# Design review: a minibinder against a bacterial BRCT domain-containing protein

The target is a bacterial BRCT domain-containing protein, possibly just one domain of it.

Target sequence: MALEGKHQFGSIGETRVTFVGKKIDENRKDFLKKLLEVNGFEVVVQEEKRKSEDDPQLYTVGVTDMTFNPTVSIFQRRLKTIDGKHIVTRDYWEQVSEETKPQYWKI

Starting binder: SLEDQRMLMAMLMHIRGKMTKKERRILREVLRVLKKTSDAKKIINRIMDILEKNDDLSEDFENVLWLIINMLKYDPSEREAIIRIIEYVLSQ

The predicted pose of the binder on its target:
């Protein structure tokens, strides 16, 4: 997932980005895009090429802020949830089921 | 912030005894850059260059460098506290 492994740089098209999700599904892509945009980041999305039209569409997502590190940003409590009212936790970022363990912090 | 400073101290003390020779050399280089200029962007750019060019650093050490980047990104005046923290850890 996005918080696993080392911080990675690259390009989507001609835009330099910090990758936040590679070859992720639509639900994950939509979540990350919404979350990062609420937090003021410019998000870039690339559709991955499918081998067959029957294969699920995957995406690669990055932000144009080359200094962004999600692990450290979460640790430092710098990110707000999509509704803008709570601090993002690791579980929230990883989309752990809200039915099992909602994670909220008041601002 | 004081919270960030305590976090940096704790992270550095945790890895102090297990940093490689290369990591200790890099930390001293970061300290040198911090002392050489007060321009937070120049310091951040140098640390980013180190991270890009060195793919063999431990995750814990990389997180220290990223914390320094974020401290300077959001509050450049943290520079002096970061210097004191690194000097303290290296003297231990």
């Amino acid at each position: 997932m996005a918080l696993e492994g080392k911080h990675q740089f690259g390009s989507i098209g001609e835009t330099r980005v910090t990758f936040v999700g590679k070859k992720i599904d639509e639900n994950r892509k939509d979540f990350l895009k919404k979350l990062l945009e609420v937090n003021g980041f410019e998000v870039v999305v690339q559709e991955e090429k499918r081998k067959s039209e029957d294969d699920p569409q995957l995406y690669t997502v990055g932000v144009t802020d080359m200094t962004f590190n999600p692990t450290v940003s979460i640790f430092q409590r710098r990110l707000k949830t999509i509704d803008g009212k709570h601090i993002v936790t690791r579980d929230y970022w990883e989309q752990v089921s809200e039915e099992t363990k909602p994670q909220y912090w008041k601002i | 912030s004081l919270e960030d400073q305590r976090m940096l101290m704790a992270m550095l003390m945790h890895i102090r005894g297990k940093m490689t020779k290369k990591e200790r050399r890099i930390l001293r280089e970061v300290l040198r850059v911090l002392k050489k200029t007060s321009d937070a962007k120049k310091i951040i750019n140098r640390i980013m260059d180190i991270l890009e060019k060195n793919d063999d650093l431990s995750e814990d050490f990389e997180n220290v460098l990223w914390l320094i980047i974020n401290m300077l990104k959001y509050d450049p005046s943290e520079r002096e506290a970061i210097i004191r923290i690194i000097e303290y850890v290296l003297s231990q």

The target's site consists largely of loops: Gly5 to His7, Asp65 to Asn69, Arg77 and Arg78. Helical residues Thr71, Val72, Phe75 and Gln76 and strand residues Phe9 and Arg16 complete it. The 92-residue binder faces it with helices 1, 3 and 4.

All structures and outcomes here are computed, not measured. Each step mutates the incumbent, the best design so far.

## 1. Tryptophan 66 to phenylalanine

With tryptophan 66 mutated to phenylalanine, the complex is predicted to form far more readily. Either ring on helix 4 lies against target His7, Thr67, Asn69 and Val72. The smaller one may let the binder settle closer, since its Asn63 and Leu67 now reach target Val72, and its Met7 reaches target Gln76. This variant becomes the incumbent.

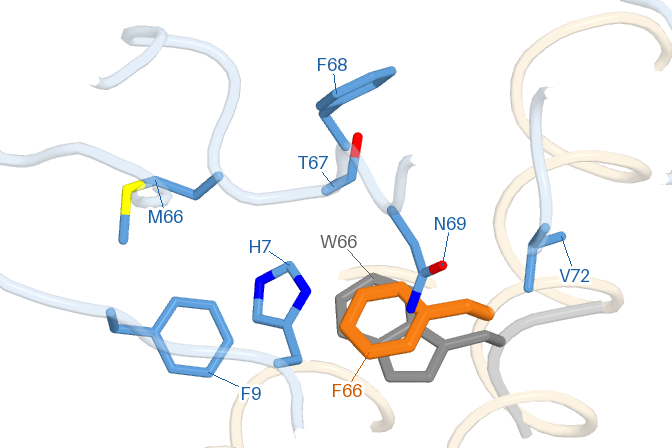
Tryptophan 66 (gray) to phenylalanine (orange), with target residues including His7, Thr67, Asn69 and Val72 in blue. In every panel, a dashed line is a polar contact in that particular model; the description keeps to bonds found in a majority of the models.

## 2. Leucine 57 to phenylalanine, methionine 71 to arginine

When leucine 57 to phenylalanine and methionine 71 to arginine are modeled, the complex is destabilized. Loop position 57 keeps its backbone hydrogen bond to target Lys6. On helix 4, a methionine that grazes target Gln76 gives way to a positive charge near target Arg78. Repulsion is plausible, though this step cannot separate the mutations.

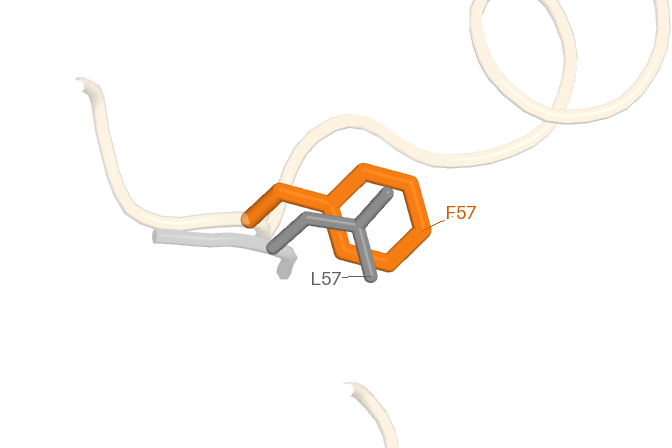
Leucine 57 to phenylalanine, with no target residue near enough to draw.

## 3. Glutamate 3 to threonine, methionine 11 to leucine

The variant combining glutamate 3 to threonine and methionine 11 to leucine shows essentially unchanged predicted binding. On helix 1, neither residue at position 3 holds a steady contact, and position 11 loosens against target Phe75. The incumbent stays.

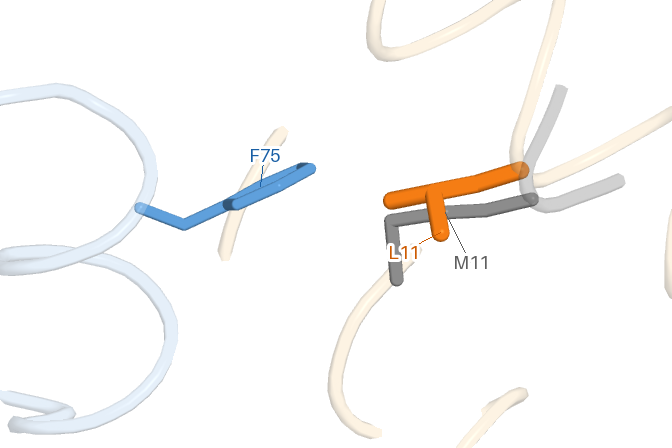
Methionine 11 to leucine, beside target Phe75.

## 4. Asparagine 70 to glutamate

Versus the incumbent, the asparagine 70 to glutamate variant is predicted to be much the weaker binder. This helix 4 residue trades a hydrogen bond to target Gln76 for one to Ser73, plus packing against Val72 and Gln76. Binder Met7 also loses target Gln76. Partly burying a charge may cost more than the new contacts repay.

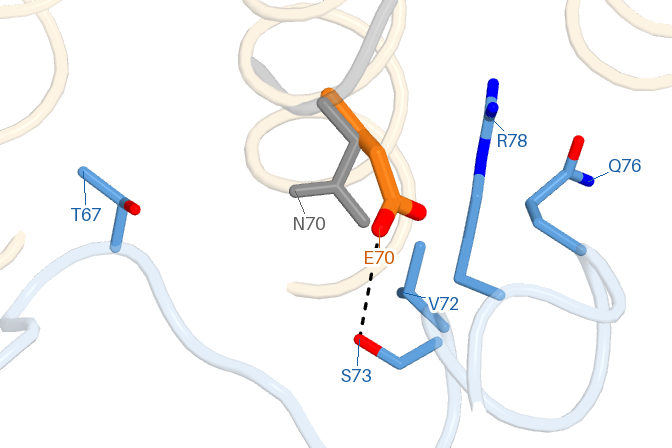
Asparagine 70 to glutamate, with target Val72, Ser73 and Gln76.

## 5. Aspartate 60 to tyrosine, phenylalanine 66 to threonine

If aspartate 60 changes to tyrosine and phenylalanine 66 to threonine, the complex is expected to form far less readily. Position 60 has no lasting contact either way. Threonine 66 retains only target Asn69, and binder Asp4 loses its salt bridge to target Arg78. Removing the ring is the likelier cause, as threonine fills much less space.

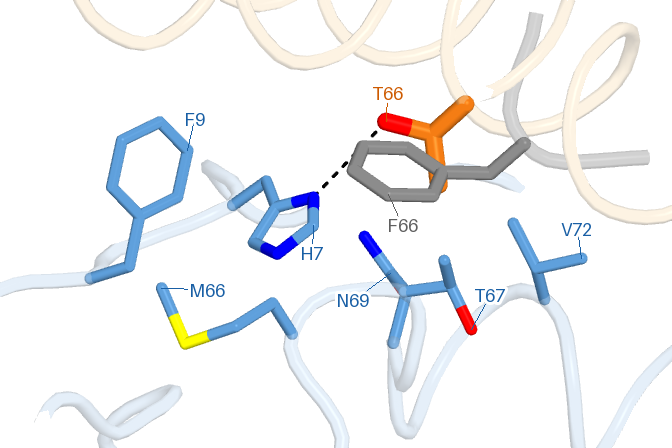
Phenylalanine 66 to threonine, with target His7, Thr67, Asn69 and Val72.

## 6. Glutamate 59 to asparagine

Modeling glutamate 59 to asparagine leaves the complex about as stable. This helix 4 residue exchanges packing against target Gly5 for a hydrogen bond to the target's Glu4 backbone, while binder Glu52 pairs with target Arg16. The changes appear to balance, and the mutation is not kept.

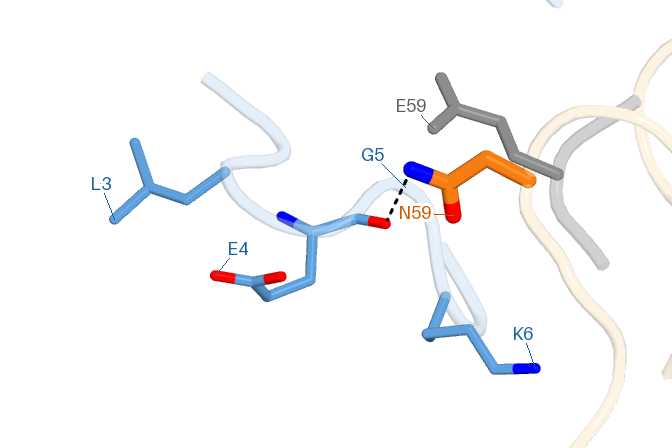
Glutamate 59 to asparagine, near target Glu4 and Gly5.

## 7. Aspartate 4 to asparagine

The aspartate 4 to asparagine variant shows similar predicted binding. On helix 1, a hydrogen bond to target Gln76 and a salt bridge to target Arg78 fade to glancing contacts. Those bonds may add little because water competes for them. Aspartate stays.

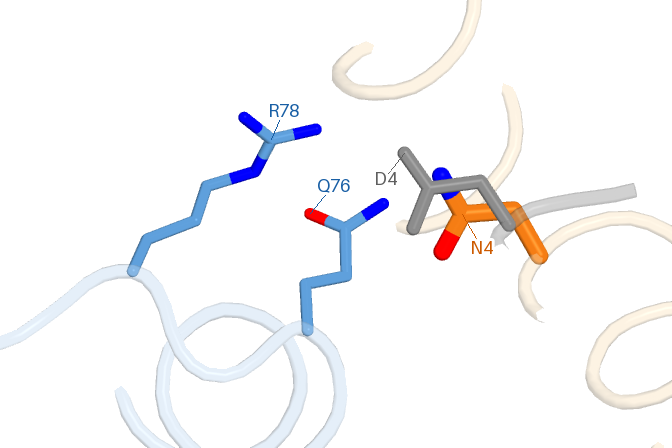
Aspartate 4 to asparagine, with target Gln76 and Arg78.

## 8. Asparagine 70 to leucine

Against the incumbent, the asparagine 70 to leucine variant is the weaker predicted binder. Leucine rests against target Gln76 and Arg78 but cannot make asparagine's hydrogen bond, and binder Met7 loses target Phe75. Together with step 4, this suggests a preference for a small, neutral, polar side chain.

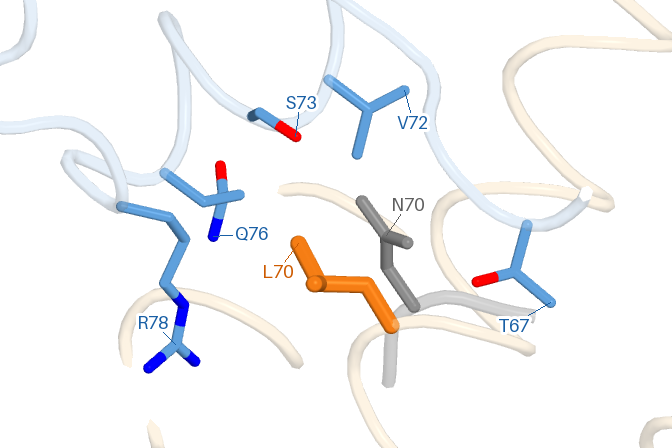
Asparagine 70 to leucine, with target Gln76 and Arg78.

## 9. Methionine 7 to tyrosine

With methionine 7 mutated to tyrosine, the complex is expected to form about as readily. This helix 1 position keeps target Phe75 and loses Gln76. An aromatic partner for Phe75 seems to offer no net advantage, and the incumbent stands.

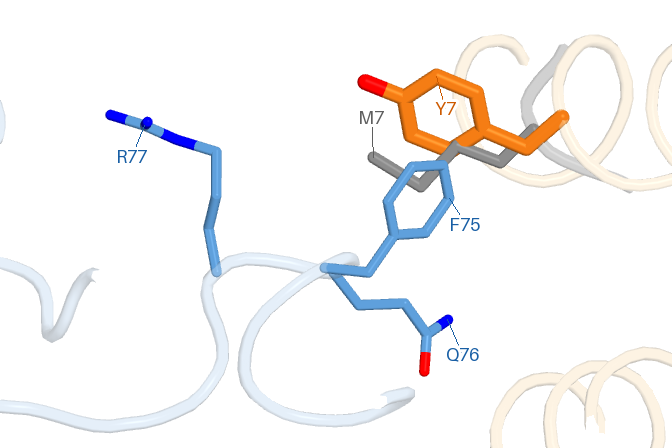
Methionine 7 to tyrosine, near target Phe75, Gln76 and Arg77.

## 10. Methionine 7 to leucine, methionine 48 to isoleucine

When methionine 7 to leucine and methionine 48 to isoleucine are modeled, the complex is stabilized. Position 7 keeps target Phe75 but not Gln76, while position 48 on helix 3 keeps target Met66 but not Phe9 or Thr67.

Elsewhere, binder Glu52 gains a salt bridge to target Arg16, binder Asp4 loses its own, and binder Asn70 shifts its hydrogen bond from target Gln76 to the Thr67 backbone. Branched side chains, less flexible than methionine, may seat the helices better, but neither mutation can be credited alone. Both carry forward.

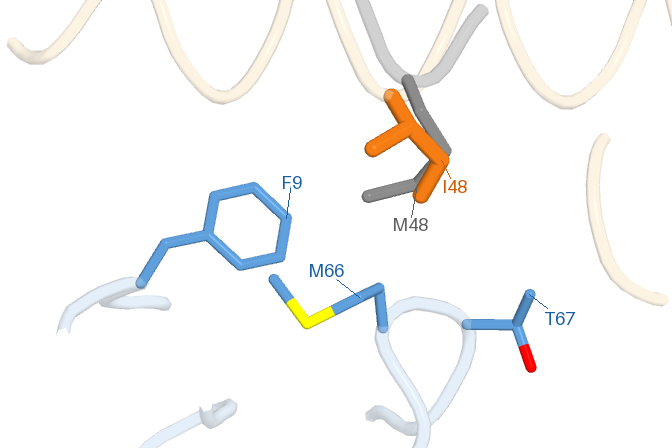
Methionine 48 to isoleucine, with target Phe9, Met66 and Thr67.

## 11. Glutamate 3 to tyrosine

The glutamate 3 to tyrosine variant shows better predicted binding. Where glutamate has no stable partner, tyrosine lies against target Arg77 and hydrogen-bonds to both it and the Phe75 backbone. Binder Asp4 also regains its salt bridge to target Arg78. The ring and hydroxyl probably supply a reach and packing surface that glutamate and threonine lack. This is the new incumbent.

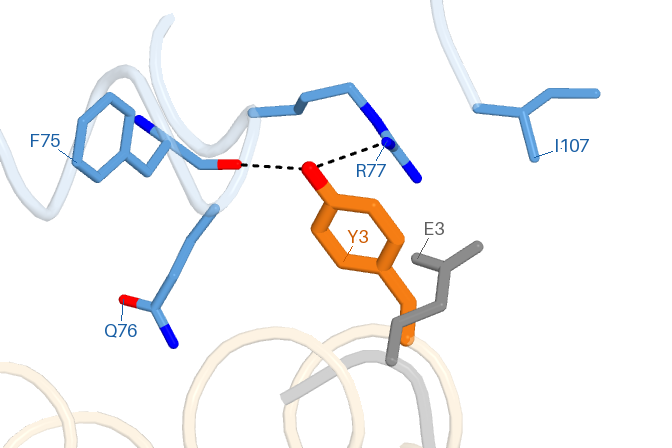
Glutamate 3 to tyrosine, with target Phe75, Gln76 and Arg77.

## 12. Asparagine 63 to leucine

Versus the incumbent, the asparagine 63 to leucine variant is predicted to bind about equally well. This helix 4 position still meets target Thr71 and Val72 but loses its hydrogen bond to Asn69. New hydrogen bonds from binder Leu51 and Glu62 to target His7 may compensate. Asparagine stays.

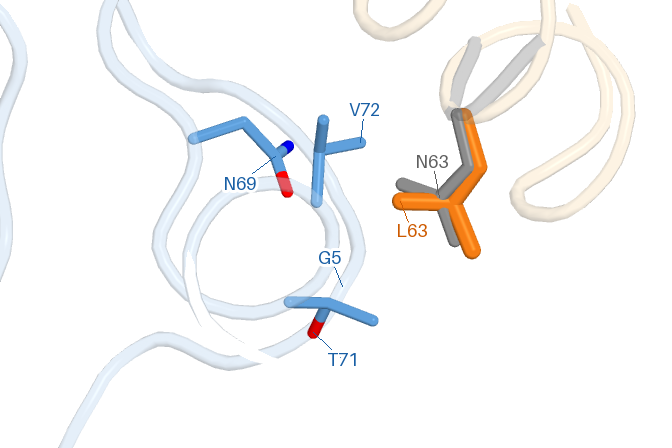
Asparagine 63 to leucine, with target Asn69, Thr71 and Val72.

## 13. Aspartate 4 to glutamate, asparagine 63 to tyrosine

If aspartate 4 changes to glutamate and asparagine 63 to tyrosine, the complex is predicted to form far less readily. Position 4 keeps its salt bridge and position 63 its packing, but their respective hydrogen bonds to target Gln76 and Asn69 disappear. Binder Phe66 and Leu67 lose target Val72, and binder Tyr3 loses its bond to target Phe75. The added bulk may wedge the surfaces apart.

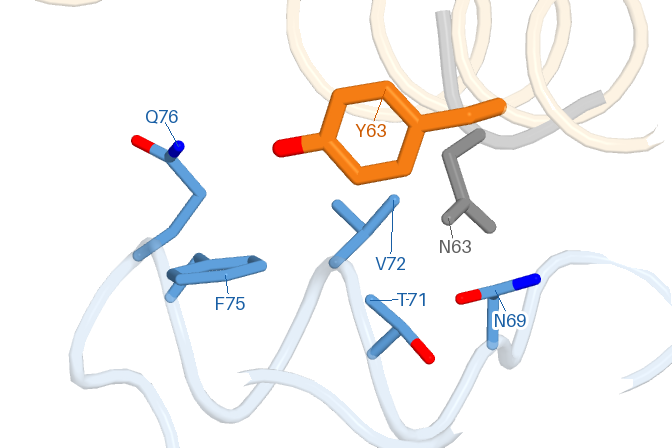
Asparagine 63 to tyrosine, with target Asn69, Thr71, Val72 and Phe75.

## 14. Glutamate 52 to aspartate, lysine 73 to threonine

Modeling glutamate 52 to aspartate with lysine 73 to threonine destabilizes the complex. On helix 3, aspartate preserves the contacts with target Phe9 and Arg16, though binder Ile48 loses target Met66. On helix 4, threonine gives up lysine's salt bridge to target Asp65 and hydrogen bond to Thr67, which it only brushes. Losing the long, positive side chain is the likelier cause.

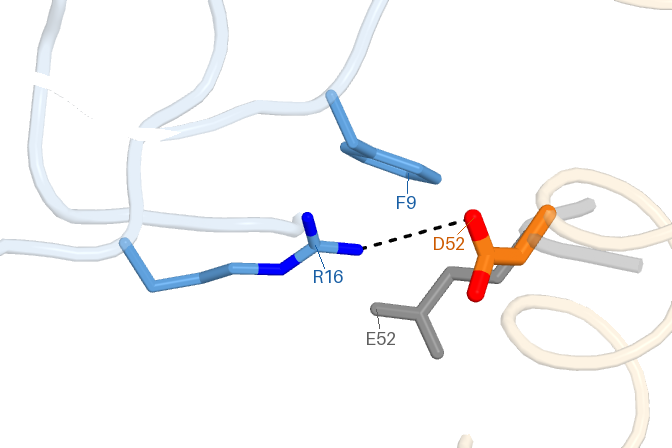
Glutamate 52 to aspartate, with target Phe9 and Arg16.

## 15. Tyrosine 3 to glutamate, tyrosine 74 to arginine

The variant combining tyrosine 3 to glutamate and tyrosine 74 to arginine shows far poorer predicted binding. Position 3 lets go of target Phe75 and Arg77. Position 74 on helix 4 still touches target Arg78, but now with a like charge. Step 11 implies a cost for the first mutation, and repulsion may add to it.

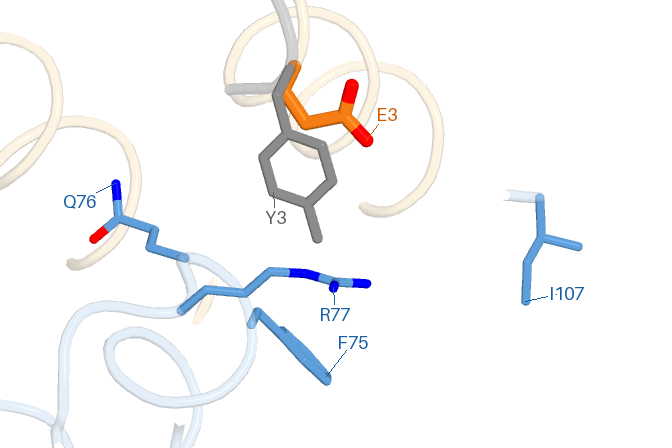
Tyrosine 3 to glutamate, with target Phe75, Gln76 and Arg77.

## 16. Leucine 7 to phenylalanine, isoleucine 48 to lysine

Against the incumbent, leucine 7 to phenylalanine with isoleucine 48 to lysine gives a much weaker predicted binder. Position 7 keeps target Phe75. Lysine loses isoleucine's packing against target Phe9 and Met66, merely skimming Met66 and Thr67, and binder Lys73 stops packing against target Thr67. A charge on this hydrophobic patch is the likelier problem.

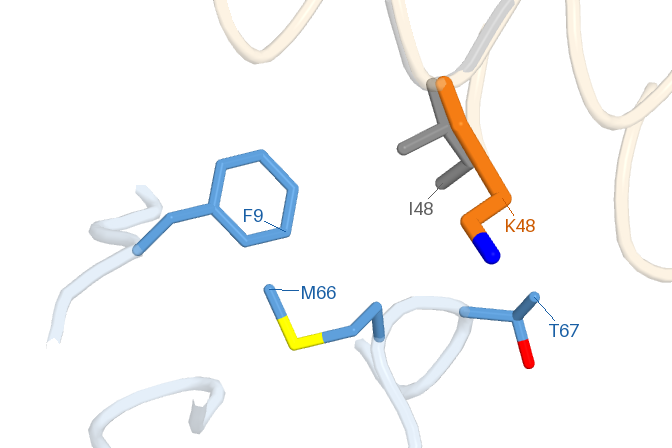
Isoleucine 48 to lysine, with target Phe9, Met66 and Thr67.

## 17. Leucine 57 to phenylalanine

With only leucine 57 mutated to phenylalanine, the complex is expected to form about as readily. The loop's hydrogen bond to target Lys6 uses the backbone and persists, and leucine stays. This points to arginine 71 as the trouble in step 2, although the incumbent has since changed.

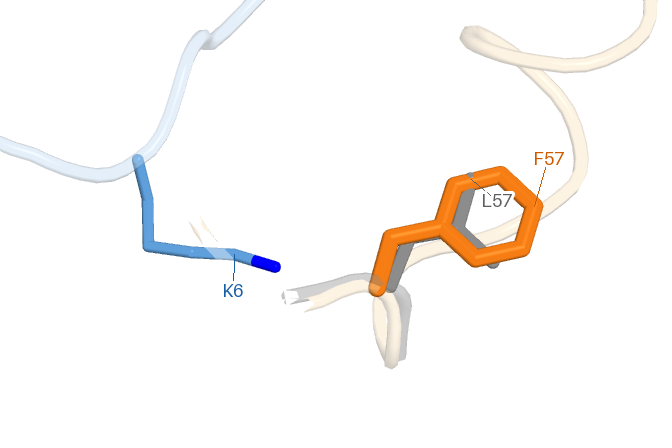
Leucine 57 to phenylalanine, beside target Lys6.

## What the target wants

The best design is that of step 11, predicted to bind far better than the start. It carries glutamate 3 to tyrosine, methionine 7 to leucine, methionine 48 to isoleucine and tryptophan 66 to phenylalanine.

Final binder: SLYDQRLLMAMLMHIRGKMTKKERRILREVLRVLKKTSDAKKIINRIIDILEKNDDLSEDFENVLFLIINMLKYDPSEREAIIRIIEYVLSQ

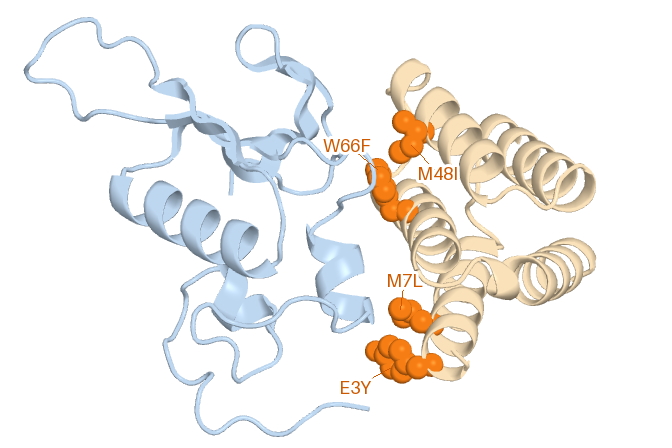
The final complex, with the target pale blue, the binder pale orange and side chains that differ from the start as orange spheres.

Helix 4 carries most of the modeled interface. There the predictions favor phenylalanine at position 66, against target His7, Thr67, Asn69 and Val72, and a small, neutral asparagine at 70. On helix 1 they favor tyrosine at 3, reaching target Phe75 and Arg77. Paired mutations suggest, less firmly, branched hydrophobic residues at 7 and 48, and lysine at 73 opposite target Asp65.

The predictions disfavor tryptophan at 66 and glutamate or leucine at 70. On paired evidence, they also argue against threonine at 66, lysine at 48, enlarging 4 and 63 together, and arginine at 71 or 74 near target Arg78. Positions 57 and 59 appear indifferent to the substitutions tried.